User: The target is the ribonuclease P protein component from Bacteroidota, and the binder is a nanobody.
Target sequence: MVKKLTLGKEERLKSRKLIDQLFKEGRSFTVFPFRVYYLFPPAQAPRSNHALLQFGVGVSTRNFKHAVDRNRVKRLIREAYRLQKTPFQELVQSRRSPVAVFVIYTGKELPTYAVVSEKIAVILKRLIKTADEIPPSVA
Starting nanobody: QVQLQESGGGLVQPGGSLRLSCAASGDISSYLLAGWYRQSPGKQRELVATILDDGYTIHVYSVKGRFTISRENAKNAWYLQMNSLKPEDTGVYYCHAQSKGARQSWGQGTQVTVSS

A model of the two together, with the target as the first chain:
Amino acid sequence: MVKKLTLGKEERLKSRKLIDQLFKEGRSFTVFPFRVYYLFPPAQAPRSNHALLQFGVGVSTRNFKHAVDRNRVKRLIREAYRLQKTPFQELVQSRRSPVAVFVIYTGKELPTYAVVSEKIAVILKRLIKTADEIPPSVA
Amino acid sequence: QVQLQESGGGLVQPGGSLRLSCAASGDISSYLLAGWYRQSPGKQRELVATILDDGYTIHVYSVKGRFTISRENAKNAWYLQMNSLKPEDTGVYYCHAQSKGARQSWGQGTQVTVSS
Repeated sequence: MVKKLTLGKEERLKSRKLIDQLFKEGRSFTVFPFRVYYLFPPAQAPRSNHALLQFGVGVSTRNFKHAVDRNRVKRLIREAYRLQKTPFQELVQSRRSPVAVFVIYTGKELPTYAVVSEKIAVILKRLIKTADEIPPSVA
Repeated sequence: QVQLQESGGGLVQPGGSLRLSCAASGDISSYLLAGWYRQSPGKQRELVATILDDGYTIHVYSVKGRFTISRENAKNAWYLQMNSLKPEDTGVYYCHAQSKGARQSWGQGTQVTVSS
């Protein structure tokens, strides 16, 4: 059985309001060179048109002056996430508990995909354990 | 890339038990996680249980206390012990593994039917 690994528009964290809430009320941790923010559940129960798991990506403009370089880093992060998200995504779905995640690359150099893929795996493993510790949301 | 083969499915009465096995064709000791998914008729595939490379286990709420995932790296295998089976556990069960390089492997599935 071959599964198609996609990252749809409804899975991408784009709402400024939810991102601001994430930074104000969310929790965070570091997996160098990434800083990760997350919130369970989001206060704005954004439903119907968005997936339960929303994922956003940032790159420090202080460390990367050119948009092309920032976009390249973001694409590496999104690709690594797209290929590895399924266990976390399925856990979130089975618990019916919305979650927003925002990952910021804080490194000073362009990373290799190998490094990004490795660190995204560590981030996702930690998020999985965090989600498992929280009781399922009441439907 | 490893190949996965499930075994142990079958027909069982409510309240019964089954033990599913997943055999891998190669070394799985470096894999990030291994697990079990299921698909019931007319429904989407769902996670059942996962075991991480450090031994941490995760069971979805609907199977906690009834199902137990375990892993034997020496045999390149992992298992799902299913106790107190209910009709809603009926479906095709797939084993799954993911390497640290994001490569995923899936079994072909084994049928579990819980019916009186």
Where do the two meet?

Advisor: On the target, mainly along helical stretches from Leu83 to Arg95 and from Ser117 to Asp132, with Met1 and Lys3 at the edge. The surface mixes greasy patches with charge: Lys125 and Lys129 are positive, Asp132 negative. In the nanobody, CDR2 brings Asp53 and Asp54 to those lysines, while Leu52, Tyr56 and Ile58 pack nearby. CDR1 adds Leu32 and Leu33, and CDR3 lies near Leu83 and Gln84. Numbers run sequentially along each chain, not by an antibody scheme. All of this is computed, not measured: the structures are models, and each change is judged by how well its modelled complex scores.

User: Start with CDR3. What does R103P do?

Advisor: R103P is computed to be favorable, so it joins the reference. Neither Arg103 nor Pro103 steadily touches the target, so any benefit is indirect. Nearby, the backbone of Gly101 gains a hydrogen bond to Gln84 and Lys100 now packs against Ala121, though Ala102 loses its packing on Gln84. Proline is rigid, which may help hold the loop in a useful shape.

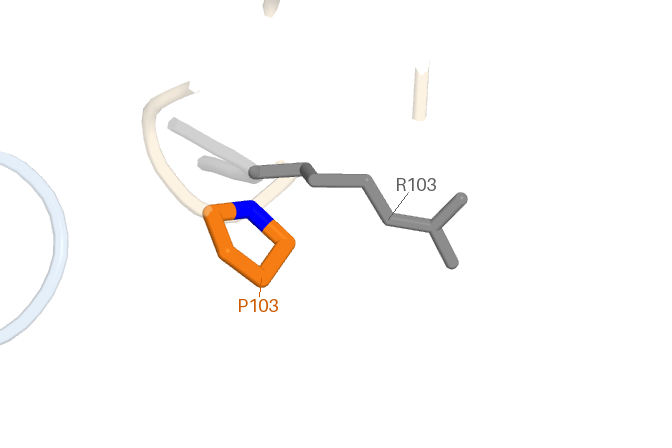
R103P, with the old side chain in gray and the new one in orange; no target residue, which would be blue, is close enough to be drawn. Only one of the repeated predictions is pictured each time, with dashes for its possible hydrogen bonds; the text counts only contacts that most of the models share.

User: Keeping Pro103, what about L32F in CDR1 together with Y56S and I58S in CDR2?

Advisor: The trio L32F, Y56S and I58S is computed to be strongly unfavorable, and the reference stands. In it, Leu32 packs on Ala121 and Lys125, Tyr56 packs on Lys129 and Asp132 and hydrogen-bonds to Asp132, and Ile58 packs on Leu91 and Asp132. The variant's model settles on no reliable placement, so its new contacts can't be read. Serine is small and polar, so lost packing in CDR2 is a plausible cause, but the three changes can't be separated.

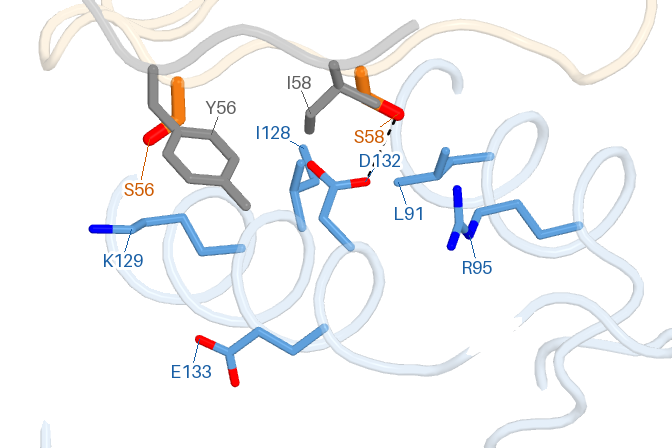
Y56S and I58S, near target residues Leu91, Arg95, Ile128, Lys129, Asp132 and Glu133.

User: Now a single CDR2 change, D53S?

Advisor: D53S is computed to be unfavorable by a wide margin, so Asp53 stays. In the reference it forms a salt bridge with the target's Lys125. Serine carries no charge to replace that attraction, which probably matters here, and the model no longer docks the nanobody with any certainty.

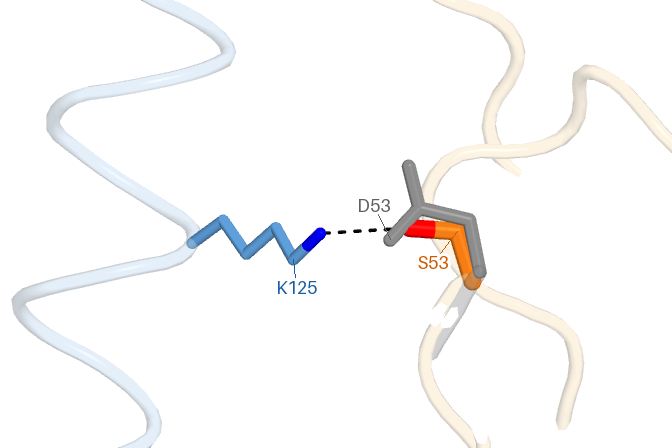
D53S, beside the target's Lys125.

User: And I58K, on its own?

Advisor: Strongly unfavorable, by computation: I58K is dropped. Ile58 packs on the target's Leu91 and Asp132. Lysine could in principle attract Asp132, but it puts a charge where a greasy side chain sat beside Leu91, a likely cost. The predicted complex loses its defined arrangement.

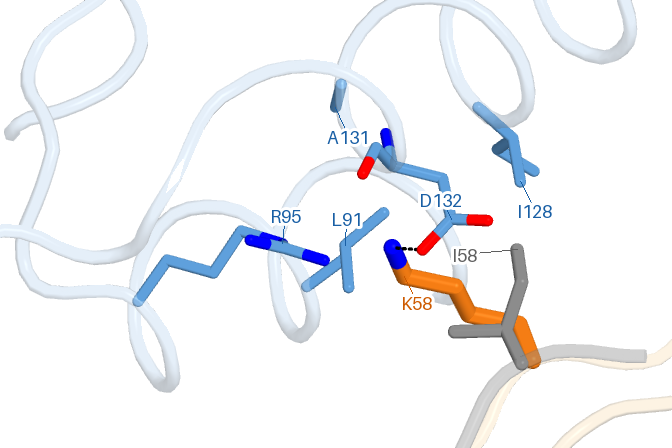
I58K, near target residues Leu91, Arg95, Ile128, Ala131 and Asp132.

User: Back in CDR3, what does A102T do?

Advisor: A102T is computed to be neutral, so the reference keeps Ala102. Neither alanine nor threonine makes a steady contact with the target, which fits the absence of a clear effect.

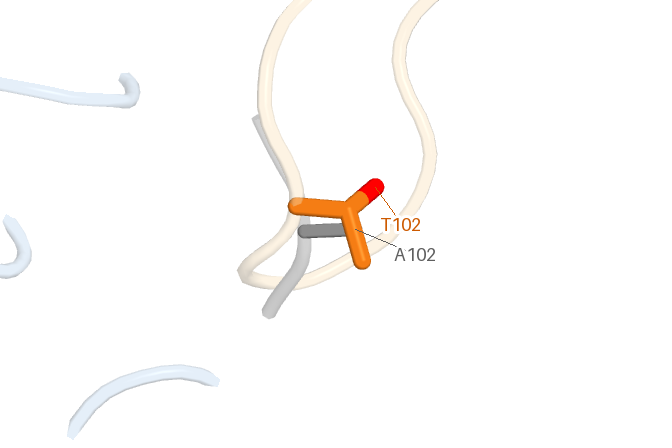
A102T, with no target residue close enough to be drawn.

User: What if L32I, I58R and Q104F are combined, across all three CDRs?

Advisor: L32I, I58R and Q104F together are computed to be highly unfavorable, and none is kept. The reference has Leu32 against Ala121 and Lys125, Ile58 against Leu91 and Asp132, and Gln104 hydrogen-bonded to Thr86. With no trustworthy pose for the variant, the fate of each contact is unknown. Arginine, like lysine, brings charge to the greasy spot at 58, but the blame can't be assigned to one change.

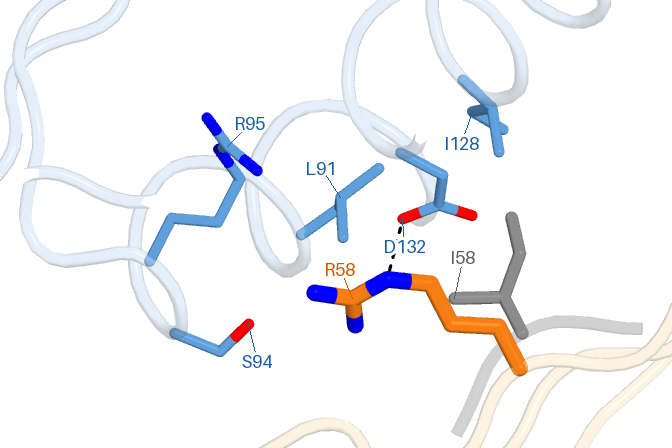
I58R, near target residues Leu91, Ser94, Arg95, Ile128 and Asp132.

User: Position 102 again: A102G?

Advisor: A102G is computed to be favorable and enters the reference alongside Pro103. Gly102 only grazes the target's Ser117, where Ala102 had no steady contact, and the framework's Leu47 now also packs on Glu90. Glycine is the smallest residue, so it may let the loop sit more comfortably, though the contacts alone don't prove it.

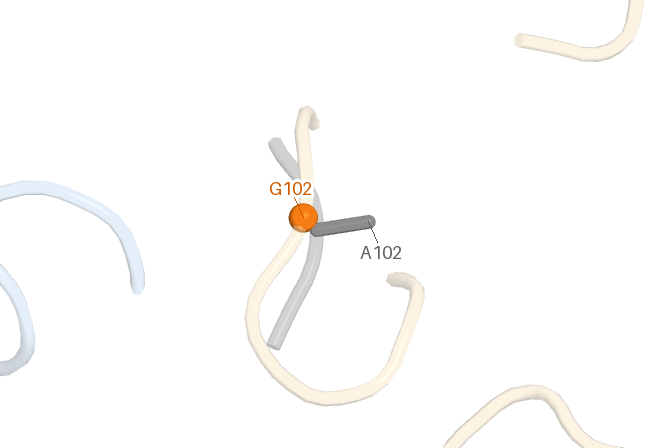
A102G, with no target residue close enough to be drawn.

User: Next, D54E and Y56K in CDR2 with G101T in CDR3?

Advisor: Together, D54E, Y56K and G101T are computed to be favorable, and all three are carried forward. Asp54 has a salt bridge with Lys129; Glu54, one carbon longer, reaches both Lys125 and Lys129. Lys56 swaps tyrosine's hydrogen bond to Asp132 for a salt bridge, but gives up packing on Lys129. At 101, the backbone keeps its hydrogen bond to Ser117 and loses the one to Gln84. The better charge pairing may explain the gain, but no change here is tested alone.

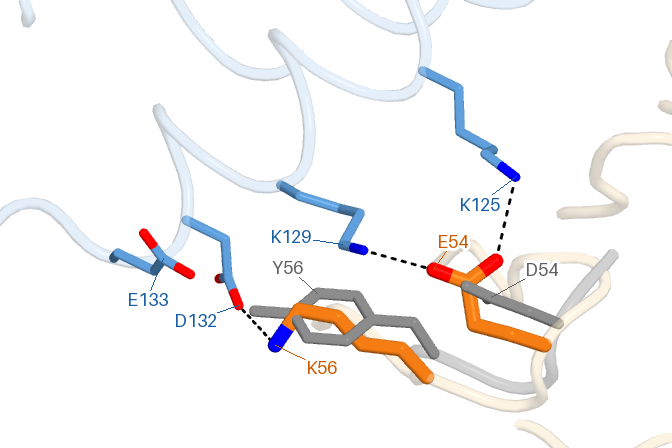
D54E and Y56K, near target residues Lys125, Lys129, Asp132 and Glu133.

User: From that reference, what about L32Q with G102T and Q104S?

Advisor: L32Q, G102T and Q104S are computed to be unfavorable as a set, so the reference is unchanged. Gln32 still packs on Ala121 and hydrogen-bonds to its backbone, but no longer packs on Lys125. Thr102 has no steady contact, and Ser104 loses the bond Gln104 made to the backbone of Gln84. Serine's shorter side chain may explain that last loss; how much each change costs is unclear.

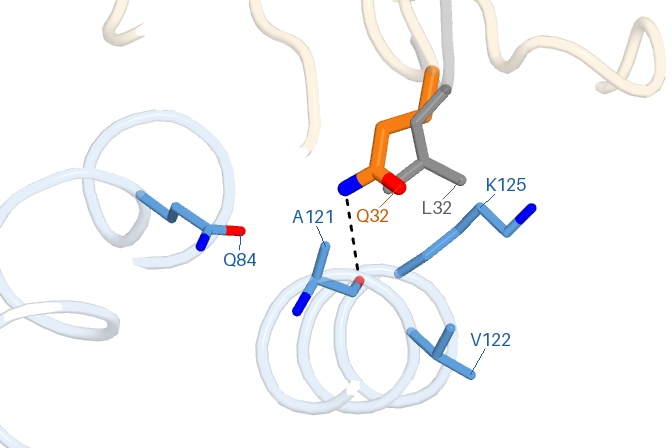
L32Q, near target residues Gln84, Ala121, Val122 and Lys125.

User: Then Q98T in CDR3, by itself?

Advisor: Computed to be unfavorable, Q98T is set aside. Gln98 hydrogen-bonds to the target's Gln84, whereas Thr98 merely brushes Pro87. Threonine is shorter, which probably puts that bond out of reach. New packing by Leu33 on Ile128 and by His96 on Pro87 doesn't make up for it.

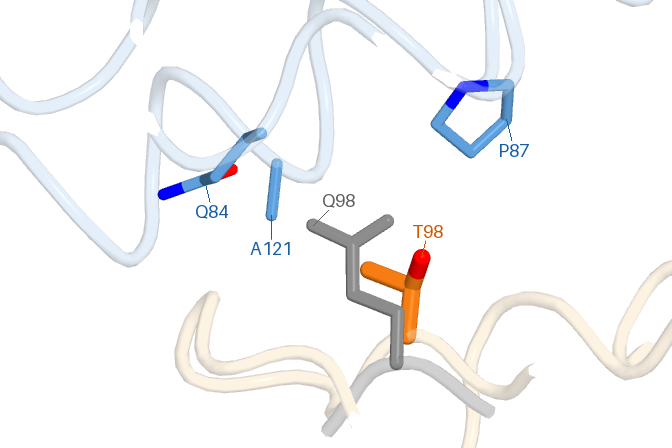
Q98T, near target residues Gln84, Pro87 and Ala121.

User: And L52V in CDR2?

Advisor: L52V is computed to be severely unfavorable, so Leu52 remains. It packs along Lys125 and Lys129. Valine is also greasy but shorter, so it may fill this spot less well. The size of the effect is still surprising for so modest a change, and without a dependable pose the contacts can't explain it fully.

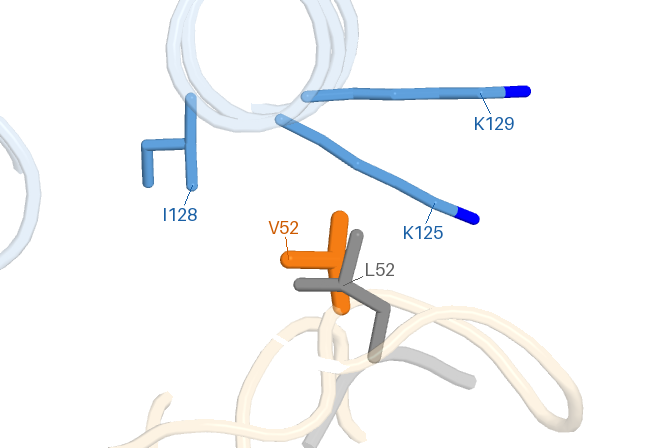
L52V, near target residues Lys125, Ile128 and Lys129.

User: Suppose Q98T returns with A34M in CDR1 and T101K in CDR3?

Advisor: A34M, Q98T and T101K are jointly computed to be unfavorable, and the reference holds. Again Thr98 lacks the hydrogen bond to Gln84. Met34, like Ala34, has no steady contact, and residue 101 keeps its backbone bond to Ser117. Since Q98T is unfavorable alone, it may account for much of this, but the other two changes aren't isolated.

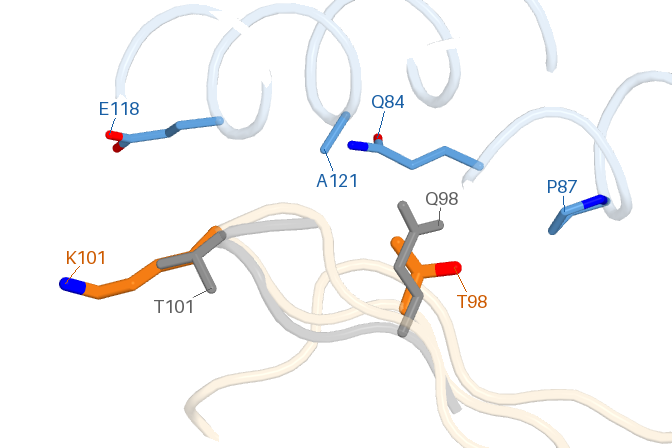
Q98T and T101K, near target residues Gln84, Pro87, Glu118 and Ala121.

User: How about L33D in CDR1, I58R in CDR2 and G102I in CDR3?

Advisor: The combination of L33D, I58R and G102I is computed to be very unfavorable, so nothing changes. Leu33 packs on Pro87 and Ile58 on Leu91 and Asp132, while Gly102 only skims Gln84, Ser117 and Ala121. Two greasy contacts are replaced by charged side chains, a likely problem, but the model gives no firm docking from which to apportion the damage.

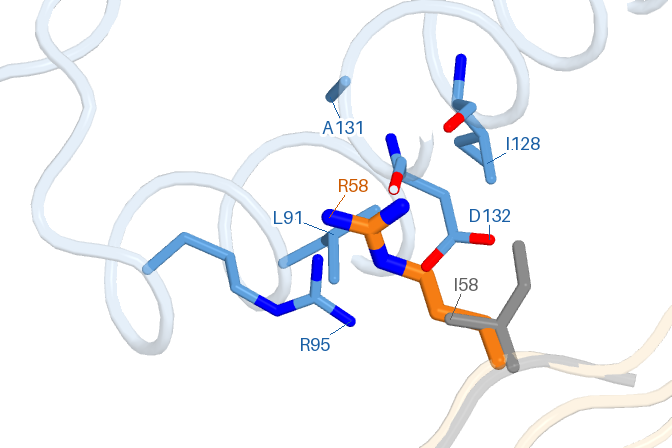
I58R, laid onto the earlier design's pose, near target residues Leu91, Arg95, Ile128, Ala131 and Asp132.

User: And L52T with D53A, plus T101S in CDR3?

Advisor: L52T, D53A and T101S prove strongly unfavorable in the computation, leaving the reference intact. Leu52 packs on Lys125 and Lys129, and Asp53 pairs with Lys125. Alanine can't form that salt bridge, and threonine is smaller and more polar than leucine; either could contribute. The variant has no settled binding arrangement to inspect.

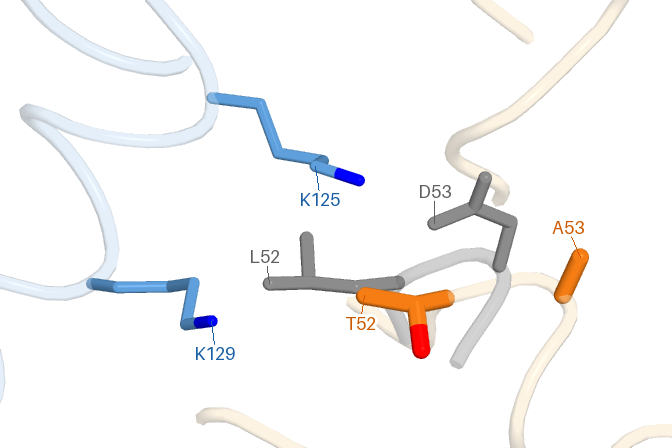
L52T and D53A, laid onto the earlier design's pose, near target residues Lys125 and Lys129.

User: What does G102E do alone?

Advisor: G102E is computed to be unfavorable, so Gly102 stays. Glu102 makes no steady contact itself. Nearby, Lys100 gains a salt bridge with Glu118, but Thr101 loses its backbone bond to Ser117. The larger, charged side chain may disturb the loop, and the new salt bridge doesn't compensate.

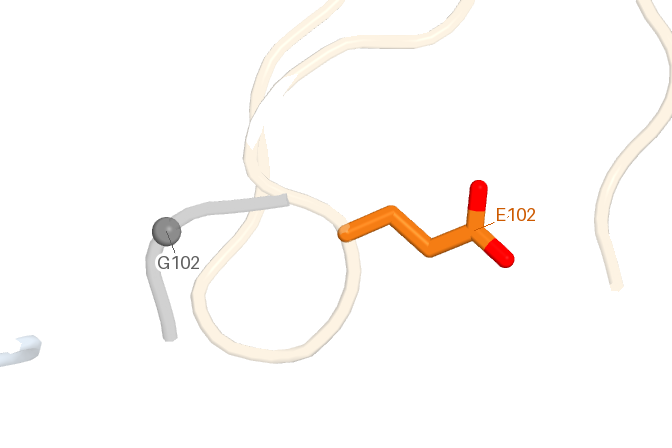
G102E, with the old binder laid onto the new pose and no target residue close enough to be drawn.

User: And L52I with I58P and G102D?

Advisor: L52I, I58P and G102D are computed to be unfavorable together, and heavily so; none is adopted. Leu52 and Ile58 both supply packing in the reference, on Lys125 and Lys129 and on Leu91 and Asp132. Proline lacks isoleucine's reach and is rigid, which may hurt at 58. With the pose undefined, the three effects can't be told apart.

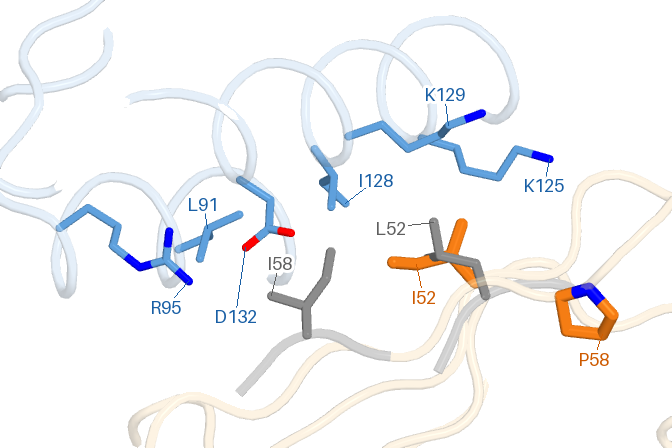
L52I and I58P, laid onto the earlier design's pose, near target residues Leu91, Arg95, Lys125, Ile128, Lys129 and Asp132.

User: So which design is best overall?

Advisor: The reference carrying R103P, A102G, D54E, Y56K and G101T. Overall, it is computed to be far more favorable than the starting nanobody.
Best design: QVQLQESGGGLVQPGGSLRLSCAASGDISSYLLAGWYRQSPGKQRELVATILDEGKTIHVYSVKGRFTISRENAKNAWYLQMNSLKPEDTGVYYCHAQSKTGPQSWGQGTQVTVSS

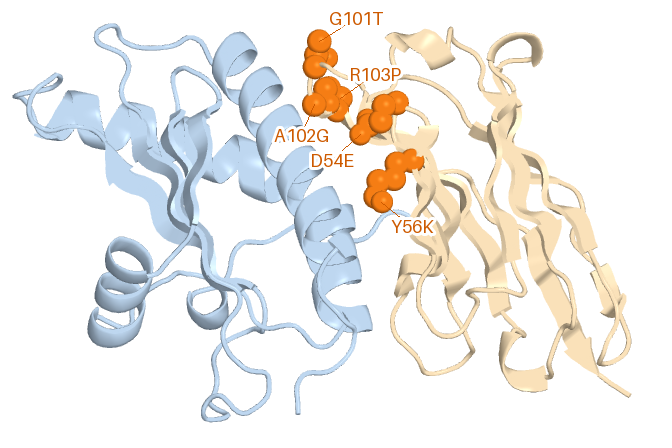
The whole final complex, with the target in pale blue, the binder in pale orange and the side chains that differ from the start as orange spheres.

User: What does this target want from a binder?

Advisor: The predictions favor a CDR2 that matches charge and grease to the helices. Position 53 needs a negative side chain for Lys125: serine alone is strongly unfavorable, and alanine fails in a group. Glu54 and Lys56 suit the target's lysines and Asp132 respectively, though they are supported only together with Thr101. Position 58 calls for a greasy side chain such as isoleucine; lysine fails alone, and serine, arginine and proline fail in groups. Leucine is the safe choice at 52, since even valine is strongly unfavorable.

In CDR1, keeping Leu32 and Leu33 is sensible, but their replacements were only tried in groups. In CDR3, position 98 wants glutamine's reach to Gln84, and Gln104 is worth keeping, with less certainty. Position 102 favors glycine: alanine is less favorable, threonine is no better than alanine, and glutamate is unfavorable. Pro103 helps without touching the target. The main things to avoid are losing the charge at 53, putting charge at 58, trimming Leu52 and adding bulk at 102. Whether any of these designs really binds remains unknown.